The target was a bacterial VOC family protein.

Target sequence: MSDKLGGARLAQVALVVRDIEEASRRWAALLGVPVPNVITTAPGLEVAQTYKGKPSDARAKLAFFQLGPVQLELIEPLGGDSTWQEALDRKGEGFHHIAFWVEGMQQSVDYLREHGIPMAQRGDMGEGQYAYFDAEERLGVTLELLERKREARAEP

Starting minibinder sequence: GIHLLLRQKRTTVAKITAVQARLRVLRAIVAAGPNKEAERQTPKGEDERTYLMNFEWQLNIAIVATRSELRKAGLTEADVP

In silico complex, binder last:
Amino acid sequence: MSDKLGGARLAQVALVVRDIEEASRRWAALLGVPVPNVITTAPGLEVAQTYKGKPSDARAKLAFFQLGPVQLELIEPLGGDSTWQEALDRKGEGFHHIAFWVEGMQQSVDYLREHGIPMAQRGDMGEGQYAYFDAEERLGVTLELLERKREARAEP
Amino acid sequence: GIHLLLRQKRTTVAKITAVQARLRVLRAIVAAGPNKEAERQTPKGEDERTYLMNFEWQLNIAIVATRSELRKAGLTEADVP
């Protein structure tokens, strides 16, 4: 049995926002960097996305500021069932998650569940996968784990 | 008539070509990794590894999304050289 998250490395701090174009411009100006490109995620069903154990087709717009090893991520939810939309609806704009790269996603999922931190959302992302965990009560913020998978074959 | 149909056909081809070009550029960026300017600004050691993993992560999201756009247009990755 694992006694810790495997190989955990702090990767991201992320905010949910109502208008990613406006937020990206404000952050870019404050940080003195170019405004990042905005990425609209694929429909969630295409990447085996689930929310609270049920398939979810929810999408989001994302923007990344790469200011050293840790990314600042902006997320604009686009409706549907997701941790992104739930956070925006309940708390408004602000912190959504912190993320760690880990080794052994399933072992980490089991470890967190045993410690009372259930998975809230997951999806595939090409060579990797992500999972969000409902950790606000225990840790004060949503936890995300990222795992890079070895490239094996094209997404079906 | 026929002149309008030809104009609409050219416009559709141009949109498909733009999506194909975007995917080609994204693949090339992933294959090349950080350029020399980014390399100069990249942290060292374990921080460098995290930076590169995050760099790949955001590009992979864009690639997955672009593949989705190709499928909506009735194309596959085989249609992108």
């Amino acid at each position: 049995m694992s006694d810790k998250l495997g190989g955990a490395r702090l990767a991201q701090v992320a905010l949910v926002v109502r208008d990613i174009e406006e937020a990206s411009r404000r952050w870019a100006a404050l940080l003195g960097v170019p405004v990042p490109n905005v990425i609209t995620t694929a429909p969630g069903l295409e990447v085996a996305q689930t929310y609270k154990g049920k398939p979810s087709d929810a999408r989001a717009k994302l923007a990344f500021f790469q200011l050293g090893p840790v990314q600042l991520e902006l997320i604009e939810p686009l409706g549907g069932d997701s941790t992104w939309q739930e956070a925006l609806d309940r708390k408004g704009e602000g912190f959504h998650h912190i993320a760690f790269w880990v080794e052994g996603m399933q072992q980490s999922v089991d470890y967190l569940r045993e410690h009372g931190i259930p998975m809230a959302q997951r999806g595939d992302m090409g060579e990797g996968q992500y999972a969000y965990f409902d950790a606000e009560e225990r840790l004060g913020v949503t936890l995300e784990l990222l795992e890079r998978k070895r490239e094996a074959r094209a997404e079906p | 008539g026929i002149h309008l149909l030809l104009r609409q056909k050219r416009t559709t081809v141009a949109k498909i070509t733009a999506v194909q070009a975007r995917l080609r550029v994204l693949r090339a960026i992933v294959a090349a990794g950080p350029n020399k300017e980014a390399e100069r600004q990249t942290p060292k050691g374990e921080d460098e590894r995290t930076y590169l993993m995050n760099f790949e992560w955001q590009l992979n999201i864009a690639i997955v999304a672009t593949r989705s756009e190709l499928r909506k247009a009735g194309l596959t990755e085989a249609d992108v050289p």

All structures and changes in binding described here were predicted by computation, and none was measured.

## Variant 1: p.Ser68Lys

The binder mutation p.Ser68Lys reduced predicted binding, and the starting design remained the parent. Ser68, in helix 2, had formed a hydrogen bond with target Glu46. Lysine might have paired with that acid, but the variant could not be placed reliably on the target. The longer side chain may have been a poor fit.

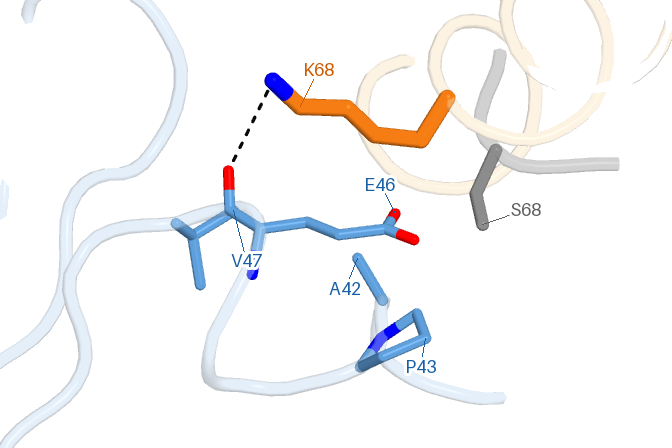
The p.Ser68Lys site, with the old side chain in gray, the new one in orange, and target Ala42, Pro43, Glu46 and Val47 in blue. These views use one predicted model apiece and draw its polar contacts as dashes; a bond that most other predictions lack is treated as absent in the text.

## Variant 2: p.Glu37Thr

The calculation favored p.Glu37Thr, and this variant became the parent. Neither glutamate nor threonine at this helix 2 position made a lasting contact with the target, so the contacts did not explain the gain.

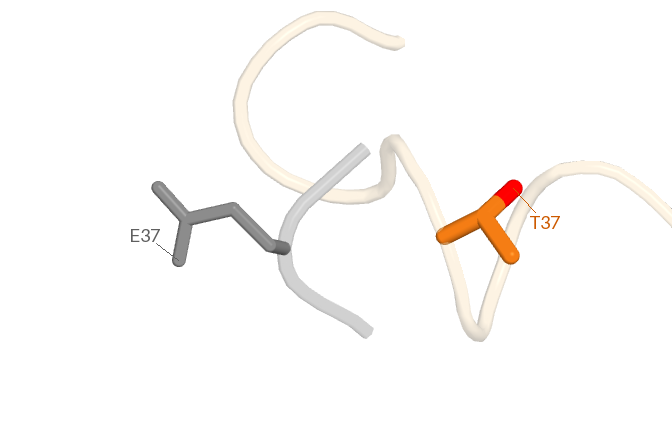
The p.Glu37Thr site, with the old binder overlaid on the new pose and no target residue near enough to draw.

## Variant 3: p.Asn54Glu

With p.Asn54Glu the modelled interaction got weaker, and the mutation was dropped. Binder Asn54 had hydrogen-bonded to the backbone of target Ala11 and Pro69. Glutamate lost those bonds, although the ones to target Gln71 and Trp101 survived. An amide can donate hydrogen bonds to backbone carbonyls and a carboxylate cannot, which probably contributed to the loss.

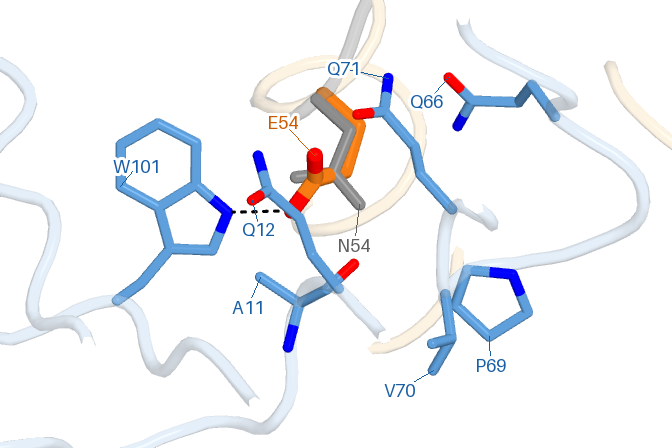
Binder p.Asn54Glu among target Ala11, Pro69, Gln71 and Trp101.

## Variant 4: p.Met53Thr

Predicted binding was essentially unchanged by p.Met53Thr, so the parent stayed. Binder Met53 had rested against target Trp101 and Arg148, whereas the shorter threonine reached only Trp101. Elsewhere, the backbone of binder Tyr51 gained a hydrogen bond to target Gln66, and binder Thr50 lost its packing against target Arg9. Reaching Arg148 from position 53 appeared dispensable.

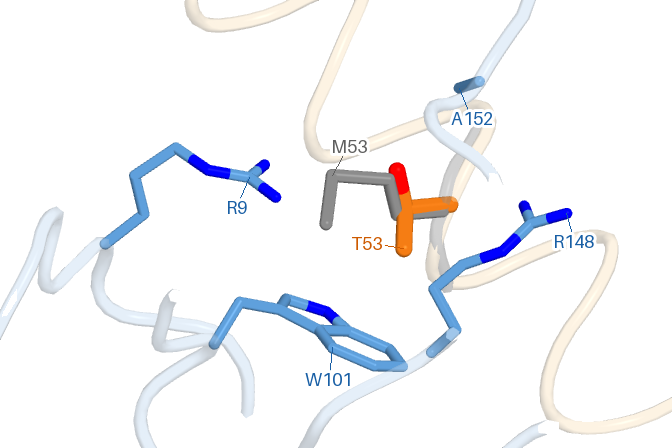
Binder p.Met53Thr with target Arg9, Trp101 and Arg148.

## Variant 5: p.Met53Glu

At the same position, p.Met53Glu was predicted to be tolerated but was not carried forward. Glutamate kept the contacts with target Trp101 and Arg148 and added a salt bridge to target Arg9, against which binder Arg49 now packed in place of Thr50. The cost of removing water from the carboxylate may have cancelled the benefit of the new charge pair.

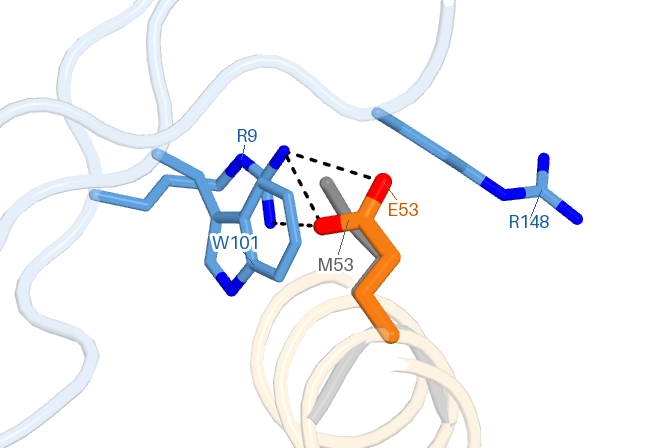
Binder p.Met53Glu beside target Arg9, Trp101 and Arg148.

## Variant 6: p.Asp47Asn

The p.Asp47Asn variant was about as good a predicted binder as the parent, which was retained. Aspartate and asparagine, similar in shape, both lay against Pro69 in a target loop, suggesting that this contact did not depend on charge. Binder Tyr51 and Thr50 changed contacts just as they had with p.Met53Thr.

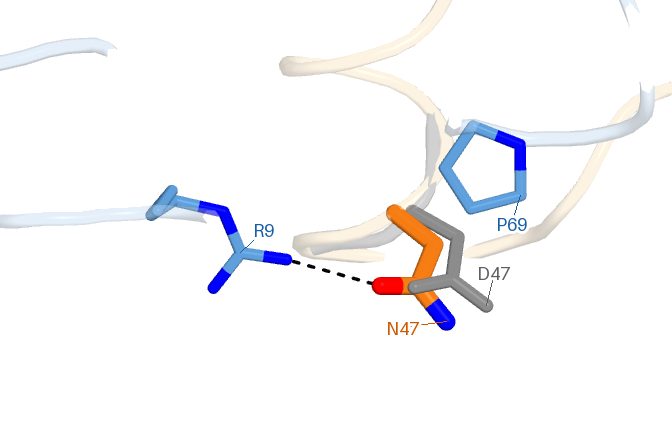
Binder p.Asp47Asn with target Arg9 and Pro69.

## Variant 7: p.Trp57Leu

The mutation p.Trp57Leu left the modelled interaction about as strong as before and was not kept. Binder Trp57 had covered target Trp101, Met125, Gln129, Tyr130 and Leu146, of which leucine reached only Trp101 and Met125. Binder Ile61 and Val64 also lost contact with Met125, while the Tyr51 backbone gained a hydrogen bond to target Gln66. A smaller hydrophobic group apparently sufficed, despite the lost packing.

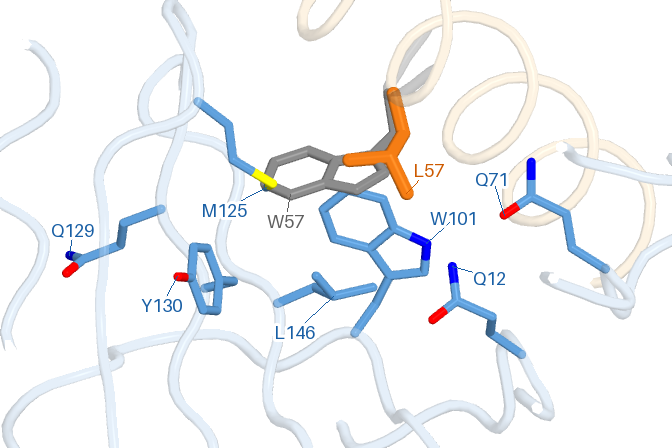
Binder p.Trp57Leu facing target Trp101, Met125, Gln129, Tyr130 and Leu146.

## Variant 8: p.Gln58Ser

The calculation neither favored nor disfavored p.Gln58Ser, and the parent stood. Serine touched Phe64 on a target strand, as glutamine had, so the longer side chain seemed to add little in this parent.

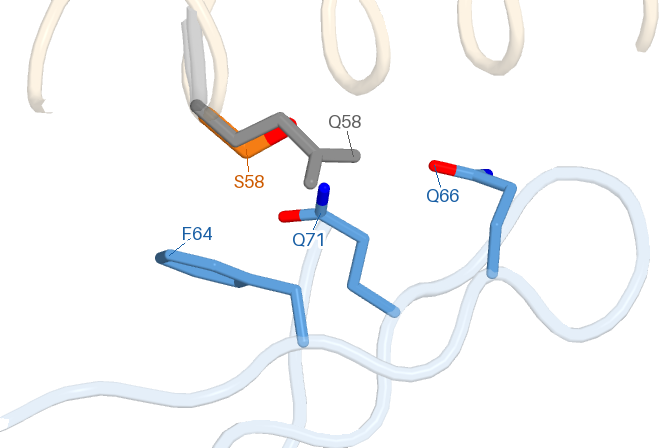
Binder p.Gln58Ser near target Phe64, Gln66 and Gln71.

## Variant 9: p.Val64Pro

The mutation p.Val64Pro was predicted to be severely damaging and was discarded. Binder Val64 had made a hydrophobic contact with target Met125, and the proline variant yielded no trustworthy bound arrangement. Proline lacks the backbone amide hydrogen that a helix uses for hydrogen bonding, so it probably distorted helix 2, which carried the interface.

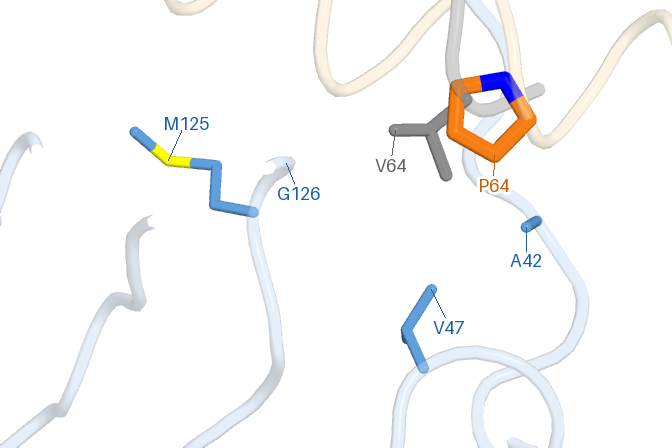
Binder p.Val64Pro with target Ala42, Val47, Met125 and Gly126.

## Variant 10: p.Tyr51Asn and p.Phe55Gln

Together, p.Tyr51Asn and p.Phe55Gln improved predicted binding, and both entered the parent. Binder Asn51 kept the tyrosine's contact with target Gln66 and added a hydrogen bond to the backbone of target Gly68. Binder Phe55 had only grazed target Gln66 and Gln71, and Gln55 grazed Gln71 alone.

Elsewhere, binder Leu23 and Glu56 came to rest against target Arg148, and binder Gln58 gained a hydrogen bond to target Gln71. Amides may have suited this polar patch better than aromatic rings, but neither mutation was tested alone, so the credit could not be divided.

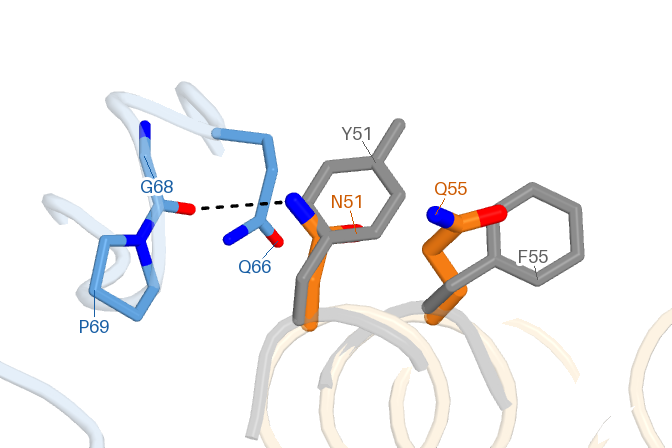
Binder p.Tyr51Asn and p.Phe55Gln with target Gln66, Gly68 and Pro69.

## Variant 11: p.Glu69Trp

Introducing p.Glu69Trp gave a poorer predicted binder, which was set aside. Binder Glu69 had formed a salt bridge with target Arg59, whereas tryptophan found no stable partner. Binder Arg49 also lost a salt bridge to target Glu103, binder Gln58 lost its bond to target Gln71, and binder Val30 replaced Leu23 against target Arg148. Removing the charge that complemented Arg59 was the most direct likely cause.

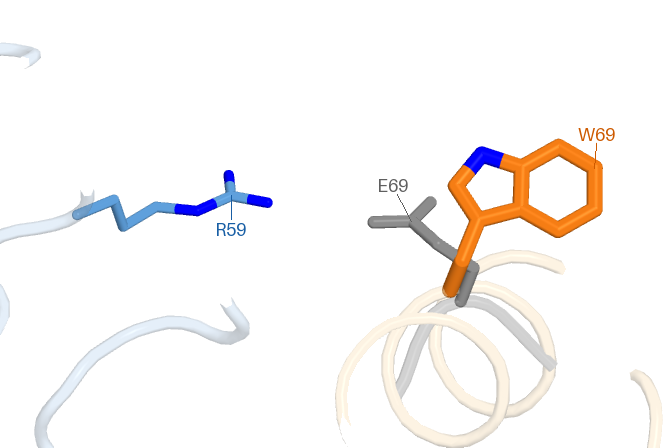
Binder p.Glu69Trp beside target Arg59.

## Variant 12: p.Glu46Arg and p.Gln55Leu

The pair p.Glu46Arg and p.Gln55Leu made no clear difference to predicted binding, and neither was adopted. The backbone of binder Glu46 had hydrogen-bonded to target Arg9, and the new arginine packed against that residue instead. Binder Leu55, like Gln55, only brushed target Gln71. Binder Arg49 lost its salt bridge to target Glu103, and binder Asn51 its packing against target Gln66. The mutations could have been individually neutral or could have offset each other.

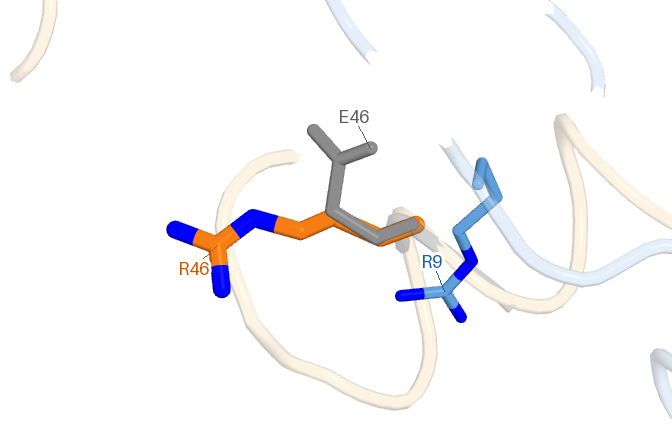
Binder p.Glu46Arg beside target Arg9.

## Variant 13: p.Lys44Glu

The charge reversal p.Lys44Glu was predicted to be advantageous and was carried forward. Neither residue at this helix 2 position engaged the target consistently. Longer-range electrostatics or an effect on the binder's own fold was possible, but the contacts offered no explanation.

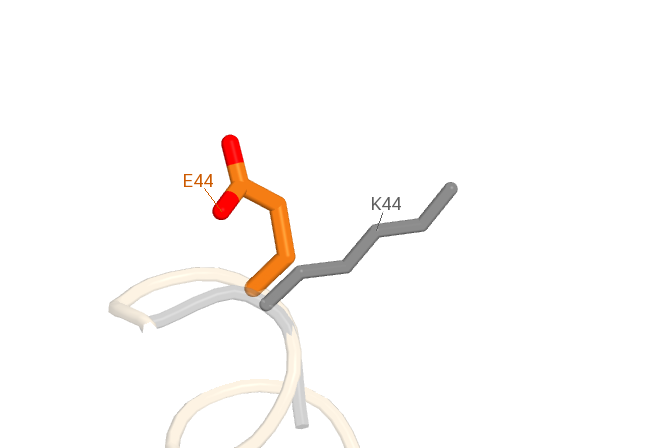
The p.Lys44Glu site, with no target residue close enough to appear.

## Variant 14: p.Asn54Tyr

The modelled interaction got much weaker with p.Asn54Tyr, and the parent was kept. Tyrosine hydrogen-bonded to the backbone of target Ala11 and Pro69 and packed broadly against neighboring residues, but it lost the hydrogen bonds that Asn54 had made to target Trp101 and, through its backbone, Gln71.

Nearby, binder Asp47 left target Pro69, and binder Gln58 lost its bond to Gln71. Binder Ile61 replaced Ala62 against target Ile39, and binder Asn60 settled against target Met125 and Gly126. The ring was probably too bulky for a closely fitted polar site, and the added packing did not compensate.

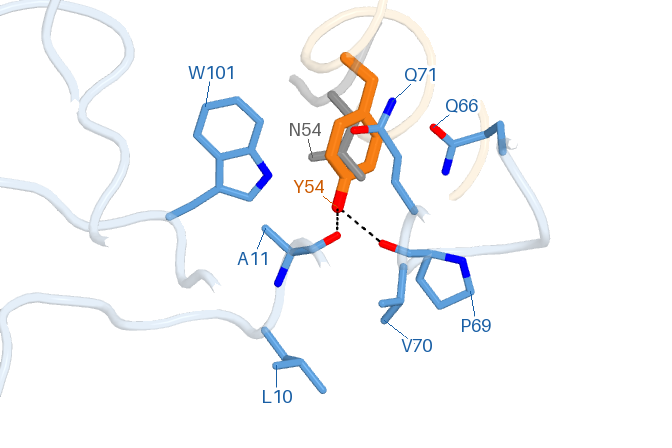
Binder p.Asn54Tyr among target Ala11, Gln66, Pro69, Gln71 and Trp101.

## Variant 15: p.Trp57Phe

Predicted binding stayed roughly level with p.Trp57Phe, which was not retained. Phenylalanine kept target Trp101, Met125 and Leu146, gave up Gln129 and Tyr130, and picked up Phe64, which binder Ile61 no longer touched. Binder Asn60 took over from Val64 against target Met125. As with leucine, hydrophobic cover of Trp101 and Met125 seemed to be enough.

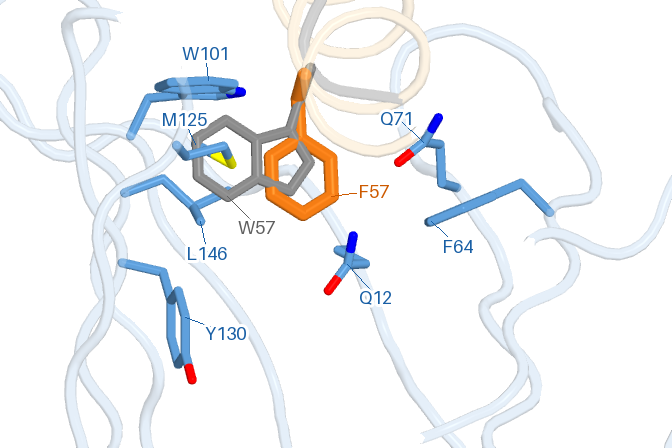
Binder p.Trp57Phe facing target Phe64, Trp101, Met125, Tyr130 and Leu146.

## Variant 16: p.Arg49Leu

The p.Arg49Leu variant was a better predicted binder and became the parent. Binder Arg49 had placed its positive charge near that of target Arg9, whereas neutral leucine made only glancing contact there. Relief of this repulsion plausibly helped.

Helix 1 may also have contributed, since binder Lys9 gained a salt bridge to target Glu127 and binder Ile16 met target Arg148. The gain came even though binder Glu56 approached the similarly charged Glu127, binder Gln58 lost its bond to target Gln71, and binder Ala62 left target Ile39.

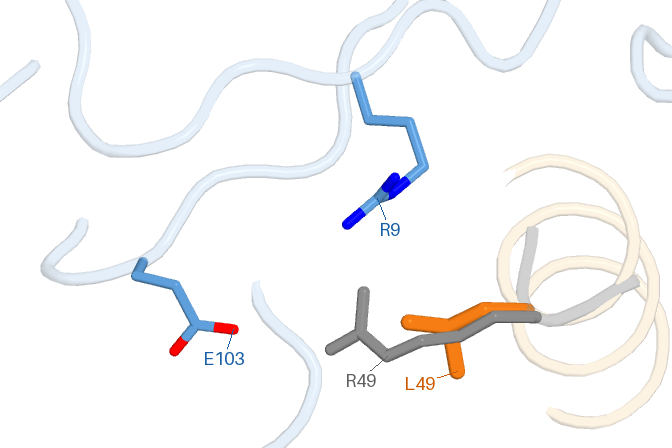
Binder p.Arg49Leu with target Arg9 and Glu103.

## Variant 17: p.Met53Tyr

The mutation p.Met53Tyr was predicted to be tolerated, with no clear gain, and the parent stayed. Tyrosine lay against target Trp101 and Arg148 just as methionine had. Taken with threonine and glutamate, it suggested that binder position 53 accepted a wide range of side chains.

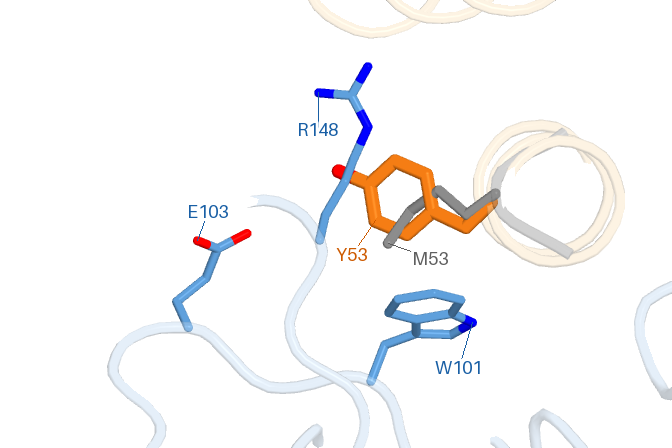
Binder p.Met53Tyr with target Trp101, Glu103 and Arg148.

## The final design

The best design was variant 16, carrying p.Glu37Thr, p.Lys44Glu, p.Arg49Leu, p.Tyr51Asn and p.Phe55Gln. It was a far better predicted binder than the starting design, and its interface was modelled with confidence.

Final sequence: GIHLLLRQKRTTVAKITAVQARLRVLRAIVAAGPNKTAERQTPEGEDELTNLMNQEWQLNIAIVATRSELRKAGLTEADVP

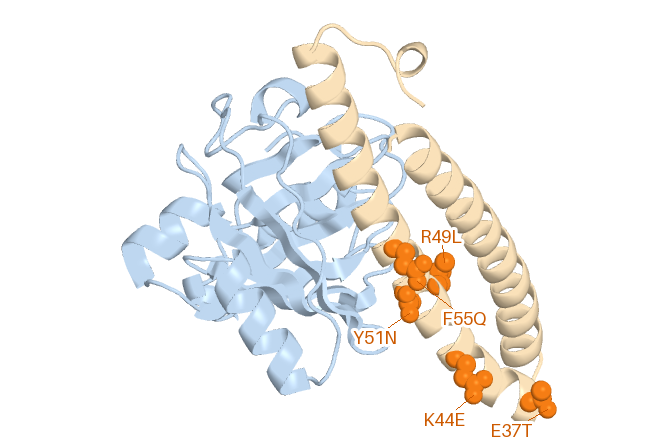
The whole final complex, with the target in pale blue, the binder in pale orange, and side chains that differ from the start as orange spheres.

## What the predictions favored

The predictions favored an unbroken binder helix laid across the target's strands and loops. At its hydrophobic center, binder Trp57 covered the patch around target Trp101 and Met125, binder Ile61 met target Ile39, Leu62, Phe64 and Met125, and binder Val64 also rested on Met125. Leucine and phenylalanine served about as well as tryptophan at position 57, while position 61 was never varied.

Several polar positions were more selective. At binder position 54, the calculation preferred asparagine, a small neutral amide able to bond with both the target's Ala11 backbone and Trp101. It also preferred a small hydroxyl side chain at binder position 68, facing target Glu46, and an acid at binder position 69, facing target Arg59. Binder Arg71 paired with target Glu46 too, but went untested.

Around that center, the predictions favored amides at binder positions 51 and 55, introduced together, and neutral leucine over arginine at position 49, near target Arg9. Binder Thr37 and Glu44 helped without any steady target contact, and positions 47, 53 and 58 tolerated the substitutions tried.

The binder changes to avoid were, above all, proline at position 64 and a bulky ring at 54, followed by an acid at 54, lysine at 68 and tryptophan in place of the acid at 69.